# Antibody Fv designs against a bacterial DUF4162 domain-containing protein

Target sequence: MEEASQLCDRVAIIDKGKILMEGEPKKLVADNIGTEVVEIRLEDENQDAILEQLNEFNFTYERAGDTLYLFSNNGKELLHSIVDVKHTQLLHRPATMEDLFLKLTGRGLRE

Starting Fv, with heavy (HC) and light (LC) chains each numbered sequentially: VH: EVQLQESGPGLVKPGGSLSLSCAASGFTFSLYQMSWVRQTPERGLEWVAYINDYRGRTYAPSTVKGRFTVSRDNAKNTLYLQMNSLTSEDTAVYYCAAITFSYGNSLAYWGQGTLVTVSS VL: DIQMTQSPASLSASVGDRVTITCRASENINKNLAWYQQKPGKSPKLLVYNADNLEEGVPSRFSGSGSGTDFSLTISSLQPEDFATYYCQHNFKAPWTFGSGTKLEIK

Folding the sequences together gives this model.
Amino acid sequence: MEEASQLCDRVAIIDKGKILMEGEPKKLVADNIGTEVVEIRLEDENQDAILEQLNEFNFTYERAGDTLYLFSNNGKELLHSIVDVKHTQLLHRPATMEDLFLKLTGRGLRE
Amino acid sequence: EVQLQESGPGLVKPGGSLSLSCAASGFTFSLYQMSWVRQTPERGLEWVAYINDYRGRTYAPSTVKGRFTVSRDNAKNTLYLQMNSLTSEDTAVYYCAAITFSYGNSLAYWGQGTLVTVSS
Amino acid sequence: DIQMTQSPASLSASVGDRVTITCRASENINKNLAWYQQKPGKSPKLLVYNADNLEEGVPSRFSGSGSGTDFSLTISSLQPEDFATYYCQHNFKAPWTFGSGTKLEIK
């Protein structure tokens, strides 16, 4: 996936037999979920408290298992706001096509 | 091609209510954060409402908080603004705008604007 | 709330001139600043995002600069179609406020 994204001019995202999107991988990611991801797993699992704490910032998000994924162009600002919340995992990284797929398809038990 | 198209009535009496809508096309609406921005006759731009993607988180500045409520229907690709307790100070052109991550959370796509007049 | 102070309020210049419009934030906003162009009767159009990135399709004579609190928009060689009002806006912490605008008139 990542190597193909760097070498191909266009890709298509397909789910359940339908094309959801098509285009240049980096542009698809940047246009739809931004360039950065902050992942957080909380000790108390209260993800809604994090979302409320970040209410004044531009971001979107998705939940997958016990992990909250925050999608933004300003991941440092989000990270700064929540770094002192008790967590078992906190990661700030570039966004990828896998993140876009997660956002477009969501989480479901039918996997 | 991205398109944003505002609609709604143009005239309301003070103290009244008005609902604006904005039809969106040419992008995956449910993934985009949306805003309403108004421009007064003195040509000032003022952000007046924000709504997150399909999760529905909203924010409004103190000038309109409690009176304006933003909502969206992602199945219909439509953004709404409910305006209550209107005064003459709410007379403005109202724009629907989309926030895009690729342009630094800036208002990259704008509708044509719709004039709202609050007059006795 | 973060205040955006934009100057000058109006500016007259000739075709071919280099013009600079400034915007100051009341607190550090890093590079979370956009510039918009609005022609009479039209909606605003994004020109610059993240302080110094041009949106696709914007002529290269436009450039943005700055970080922290002091920002500027420069047009290196003014063209007749650049007659417009220009606004800055921060998108750091809500509320995301605009500057008061700069009306650029071509002599």

All structures and binding effects described here were predicted by computation, and none was measured.

Design 1. HC Phe101Val replaced a ring that lay against target Asn32, Ile33, Gly34, Phe59, Thr60, Ser72 and Asn73. Against the starting design, the variant was predicted to bind more weakly. It had no reliable pose, perhaps because valine was too small to span this patch.

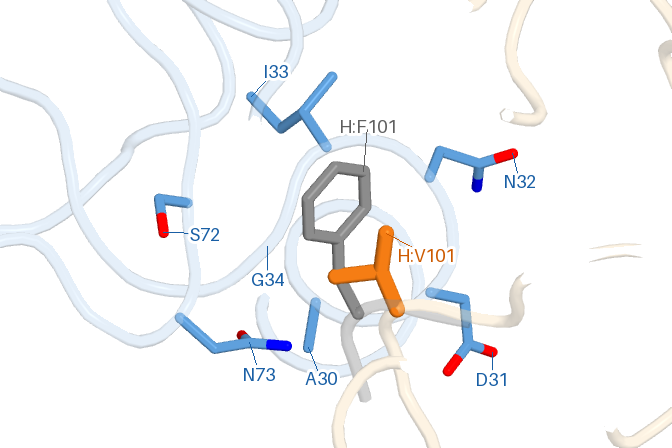
HC Phe101Val near target Ile33, Gly34 and Asn73, with the old side chain gray, the new one orange and target residues blue. The close-ups each come from a single predicted structure, whose polar contacts are dashed; the description keeps to bonds found in a majority of the models.

Design 2. HC Arg55Val removed packing against target Tyr61 and a salt bridge to Glu62. Predicted binding resembled that of the start, which was retained. Valine made no lasting contact, suggesting that the arginine was dispensable in this setting.

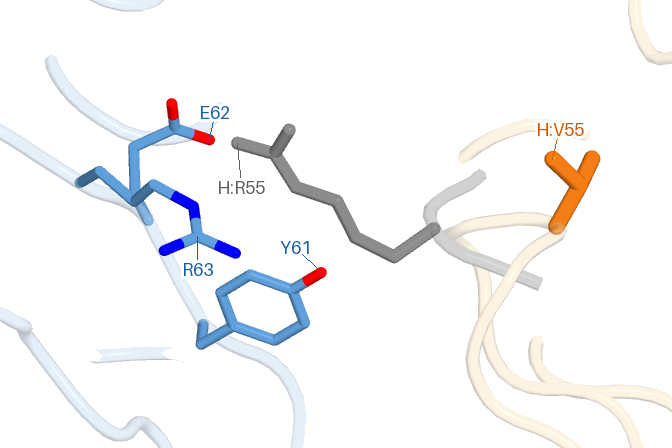
HC Arg55Val near target Tyr61, Glu62 and Arg63.

Design 3. HC Leu31Phe, Tyr50Trp, Arg57Phe and Thr58Ser came together. The leucine had touched target Asn32, Lys103 and Leu104, and the arginine Phe59 and Tyr61; the others only grazed the surface. The predicted consequence was roughly preserved binding, and none was kept. HC Phe31 also reached target Leu100, Arg107 and Leu109, but the broader contact brought no evident net gain.

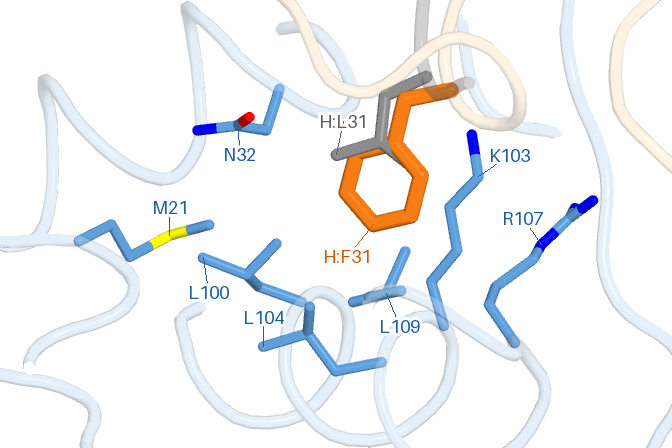
HC Leu31Phe near target Leu100, Leu104 and Leu109.

Design 4. HC Leu31Ser, Asn52Lys and Ser102Asp, with LC Lys93Pro, changed residues touching target Leu104, Phe59, Asp31 and Glu56, respectively. Compared with the start, the variant was predicted to bind far more weakly. Its placement was uncertain. Repulsion between HC Asp102 and target Asp31 was one possible cause.

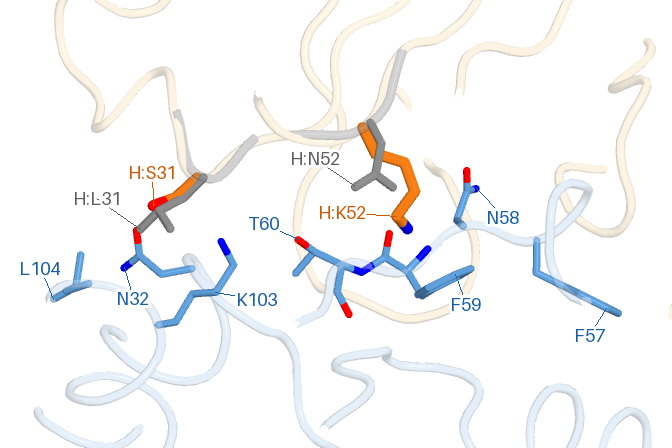
HC Leu31Ser and Asn52Lys, overlaid on the earlier pose, near target Phe59 and Leu104.

Design 5. LC Lys93Glu reversed a charge lying against target Glu56 and Phe57. Predicted binding fell far behind that of the start. No dependable pose emerged, plausibly because target Glu56 repelled the new carboxylate.

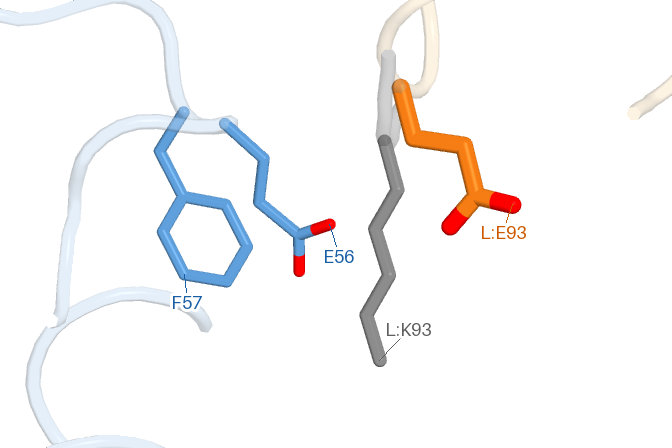
LC Lys93Glu beside target Glu56 and Phe57.

Design 6. HC Gln33Ala, Asn52His and Asp53Asn accompanied LC Ala94Val. The first two positions had hydrogen-bonded to target Phe59's backbone, the third had paired with Lys103, and the fourth had bonded to Glu56's backbone. The predicted consequence was greatly weakened binding. No pose could be trusted, though lost polar contacts may have contributed.

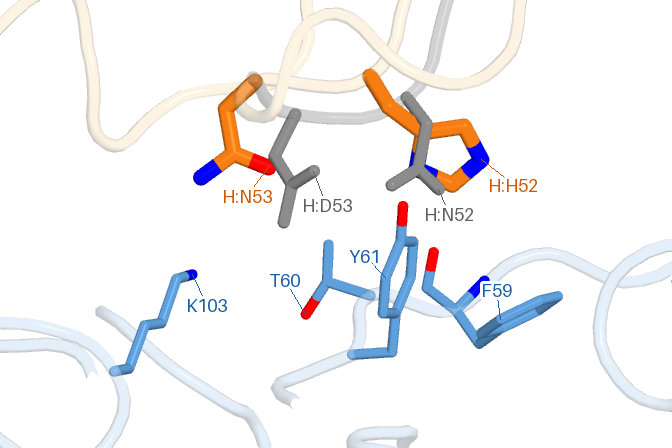
HC Asn52His and Asp53Asn near target Phe59 and Lys103.

Design 7. HC Gln33Tyr replaced a residue that touched target Asn58 and hydrogen-bonded to Phe59's backbone. Relative to the start, the variant was expected to bind more weakly. It could not be placed reliably; the ring may have been too bulky.

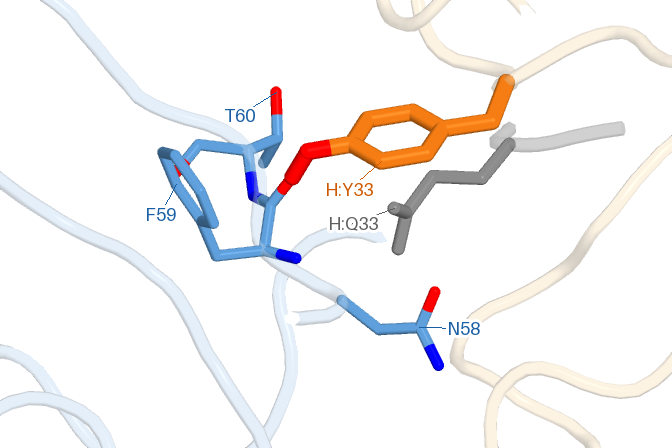
HC Gln33Tyr near target Asn58, Phe59 and Thr60.

Design 8. HC Gln33Asn shortened the same side chain beside target Asn58 and Phe59. Predicted binding was close to that of the start, so glutamine stayed. Asparagine hydrogen-bonded to both, although HC Asn52 lost its bond to target Phe59. A compact amide apparently fitted better than a ring.

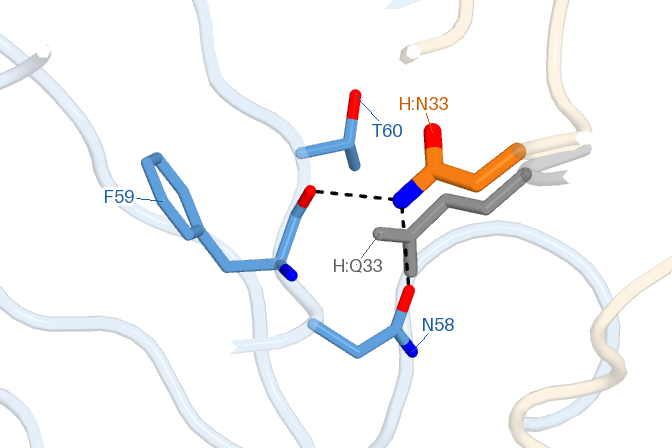
HC Gln33Asn near target Asn58, Phe59 and Thr60.

Design 9. HC Gln33Gly, Phe101Glu and Asn105Pro, with LC Asn32Leu, altered partners of target Phe59, Ile33, Asn58 and Asn74, respectively. The computed result was much weaker binding. No convincing pose remained. Putting a charge in the ring's place was probably costly, but that effect was not isolated.

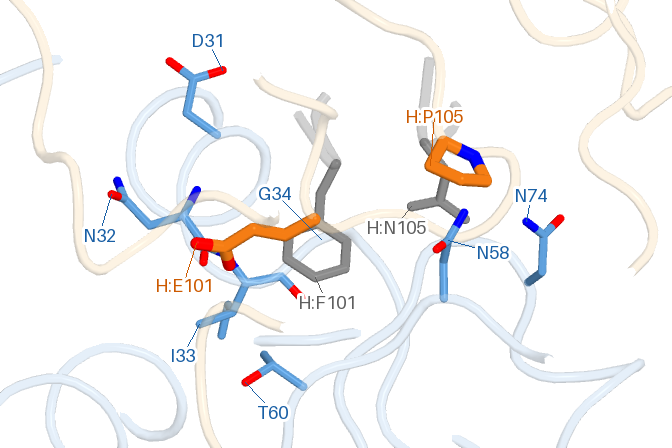
HC Phe101Glu and Asn105Pro, overlaid on the earlier pose, near target Ile33 and Asn58.

Design 10. HC Arg55Val, Arg57Ser, Thr100Phe and Phe101Leu replaced both arginines on target Tyr61, a threonine grazing Asp31 and the ring on Ile33. Against the start, the variant was predicted to bind more weakly. Its pose was unresolved; as in design 1, losing HC Phe101 may have mattered.

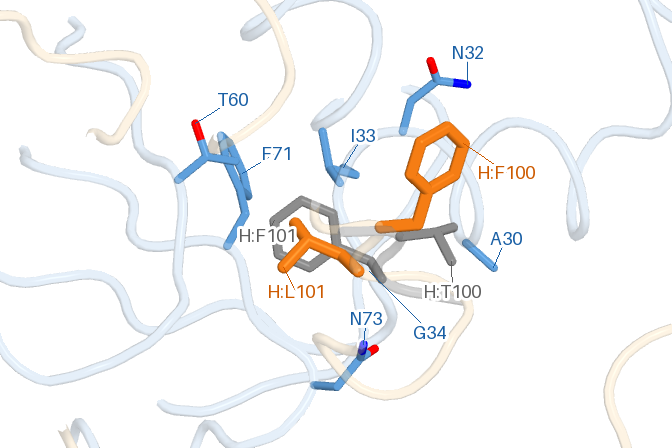
HC Phe101Leu and Thr100Phe near target Asn32, Ile33 and Asn73.

Design 11. HC Tyr32Lys changed a residue hydrogen-bonded to target Asp31's backbone. Predicted binding far surpassed that of the start, making this the best design so far. Lysine kept that bond and added one to target Asn32, while HC Tyr54 gained one to target Lys103's backbone and HC Gln33 lost its own to target Phe59. A flexible, positive donor probably suited this polar, acidic spot.

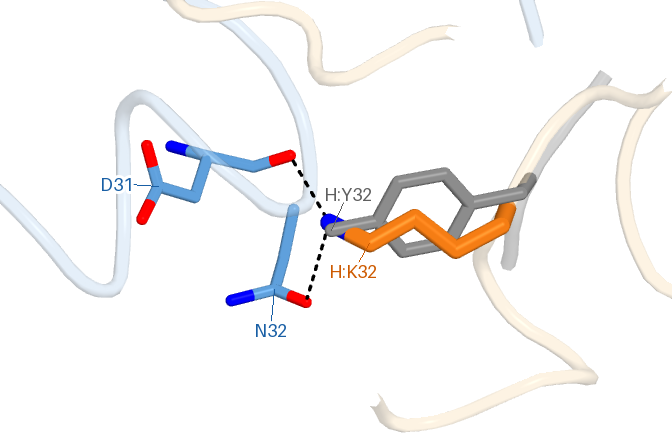
HC Tyr32Lys beside target Asp31 and Asn32.

Design 12. HC Gln33Met, Tyr50Leu, Asp53Pro and Ser102Leu were added to design 11. The glutamine had made little contact, while the others hydrogen-bonded to target Asn58, Thr60 and Asp31, respectively. The predicted consequence was sharply weakened binding. The pose shifted, and those bonds disappeared along with HC Asp53's salt bridge to target Lys103. Nonpolar replacements apparently could not sustain this network.

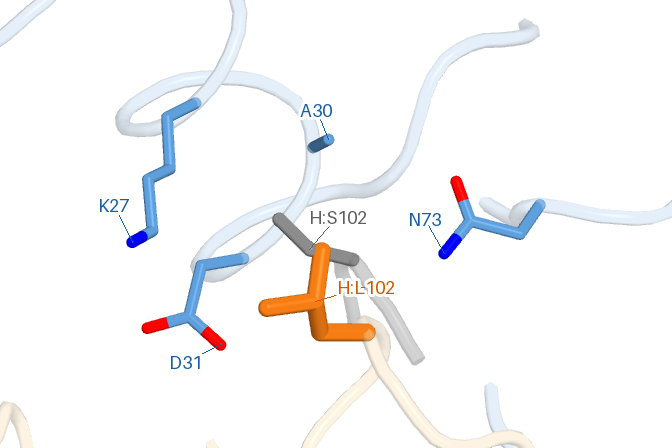
HC Ser102Leu near target Ala30 and Asp31.

Design 13. HC Arg55Gly removed a side chain resting on target Tyr61. Versus design 11, the variant was predicted to bind more weakly. Glycine made no stable contact, and HC Tyr50, Asn52 and Asp53 lost hydrogen bonds. Since valine had been tolerated earlier, added flexibility may have unsettled this version of the loop.

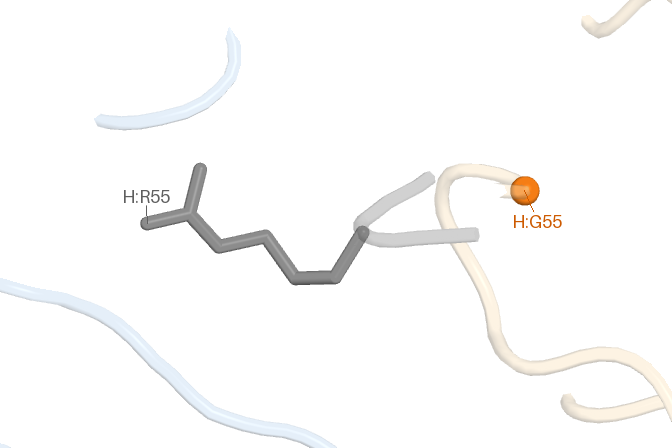
HC Arg55Gly, with the old binder overlaid on the new pose and no target residue close enough to draw.

Design 14. LC Lys93Arg changed a residue touching target Phe57. Predicted binding trailed that of design 11. Arginine formed a salt bridge with target Glu56, but HC Asp53, Tyr54 and Arg55 lost contacts. Charge alone seemed insufficient; the larger group may have disturbed the fit elsewhere.

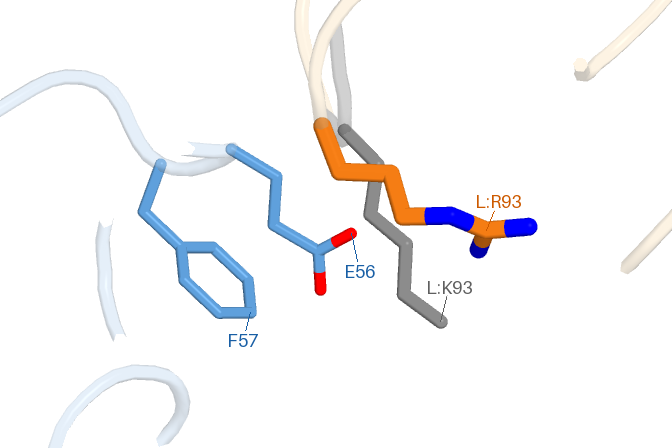
LC Lys93Arg beside target Glu56 and Phe57.

Design 15. HC Tyr54Phe, Arg57Ser and Ser102Gln altered hydrogen-bond partners of target Glu62, Phe59 and Asp31, respectively, while LC Phe92Leu replaced a ring against target Phe57 and Glu77. The modelled result was weaker binding than design 11. HC Phe54 and Gln102 packed without hydrogen bonds, and the other two scarcely reached the target. Both polar and packing losses probably contributed.

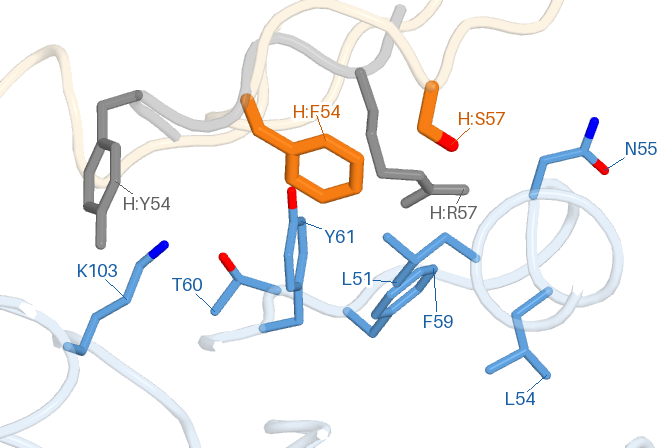
HC Arg57Ser and Tyr54Phe near target Asn55, Phe59 and Tyr61.

Design 16. HC Tyr54Arg, Thr100Asn and Leu107Phe accompanied LC Asn30Tyr. Previously, the tyrosine had hydrogen-bonded to target Glu62 and Lys103, the threonine had touched Asp31, the leucine had lacked stable contact, and the asparagine had bonded to Glu77. Against design 11, the variant was predicted to bind tighter, and all four mutations were kept. HC Arg54 formed a salt bridge with target Glu62 and retained the Lys103 backbone bond, while LC Tyr30 lay against target Glu77. The new charge pair may have helped, but was not tested alone.

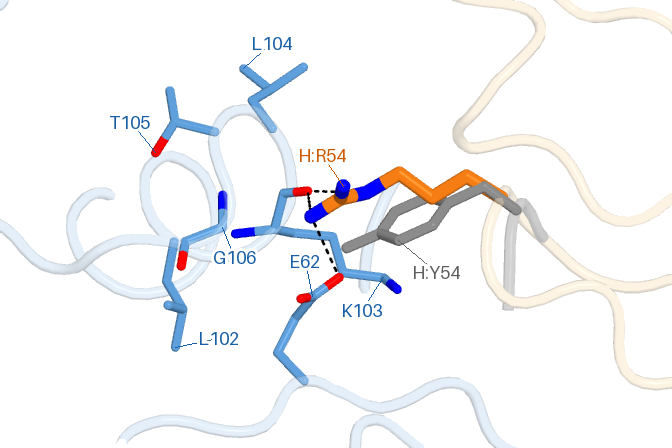
HC Tyr54Arg near target Glu62 and Lys103.

Design 17. HC Asn52Asp, Arg55Gly and Ser102Gly changed partners of target Phe59, Glu62 and Asp31, respectively, alongside HC Tyr59Met, at a position without stable contact. Predicted binding surpassed that of design 16, and the set was kept. HC Met59 lay against target Asn55 and Glu56, HC Gly102 retained a backbone bond to target Ala30, and HC Tyr50 and Arg57 gained bonds to the target backbone. HC Asp52 and Gly55 made little or no contact. The changed surroundings may have offset the cost of glycine seen in design 13.

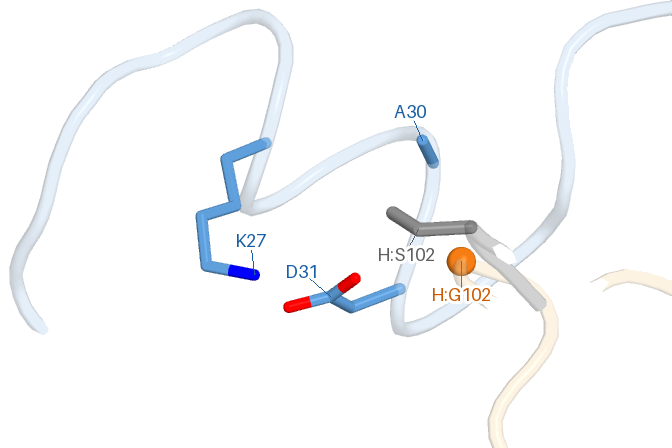
HC Ser102Gly near target Lys27, Ala30 and Asp31.

Design 17 was the best overall, with a confidently modelled interface and far stronger predicted binding than the start. It carried HC Tyr32Lys, Asn52Asp, Tyr54Arg, Arg55Gly, Tyr59Met, Thr100Asn, Ser102Gly and Leu107Phe, plus LC Asn30Tyr.

Final sequence: VH: EVQLQESGPGLVKPGGSLSLSCAASGFTFSLKQMSWVRQTPERGLEWVAYIDDRGGRTMAPSTVKGRFTVSRDNAKNTLYLQMNSLTSEDTAVYYCAAINFGYGNSFAYWGQGTLVTVSS VL: DIQMTQSPASLSASVGDRVTITCRASENIYKNLAWYQQKPGKSPKLLVYNADNLEEGVPSRFSGSGSGTDFSLTISSLQPEDFATYYCQHNFKAPWTFGSGTKLEIK

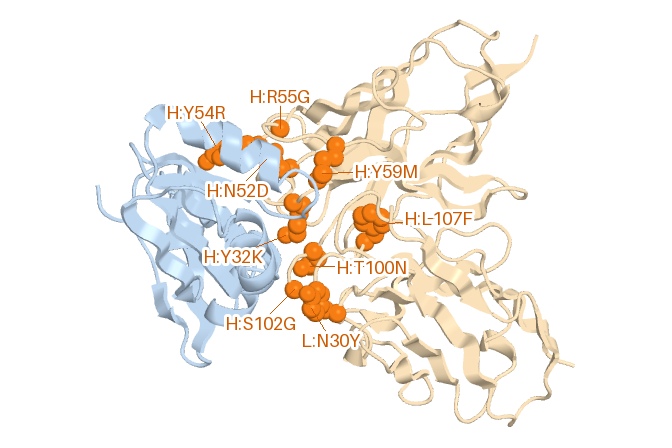
The final complex, with the target pale blue, the binder pale orange and side chains differing from the start as orange spheres.

The predictions favored lysine at HC 32 beside target Asp31 and Asn32, the only gain traced to a single mutation. They also favored phenylalanine at HC 101 against target Ile33, Gly34 and Asn73, an amide at HC 33 near target Phe59, and lysine at LC 93 beside target Glu56 and Phe57. With support only from combined mutations, they favored HC Asp53 and Arg54 pairing with target Lys103 and Glu62, hydrogen-bond donors at HC 50 and 57 facing target Phe59's backbone, and an aromatic ring at LC 92.

The predictions disfavored shrinking HC Phe101, placing a ring at HC 33, swapping LC Lys93 for glutamate or arginine, and replacing several hydrogen-bonding residues with nonpolar ones. Glycine at HC 55 was unfavorable alone, and an added contact did not by itself ensure stronger predicted binding.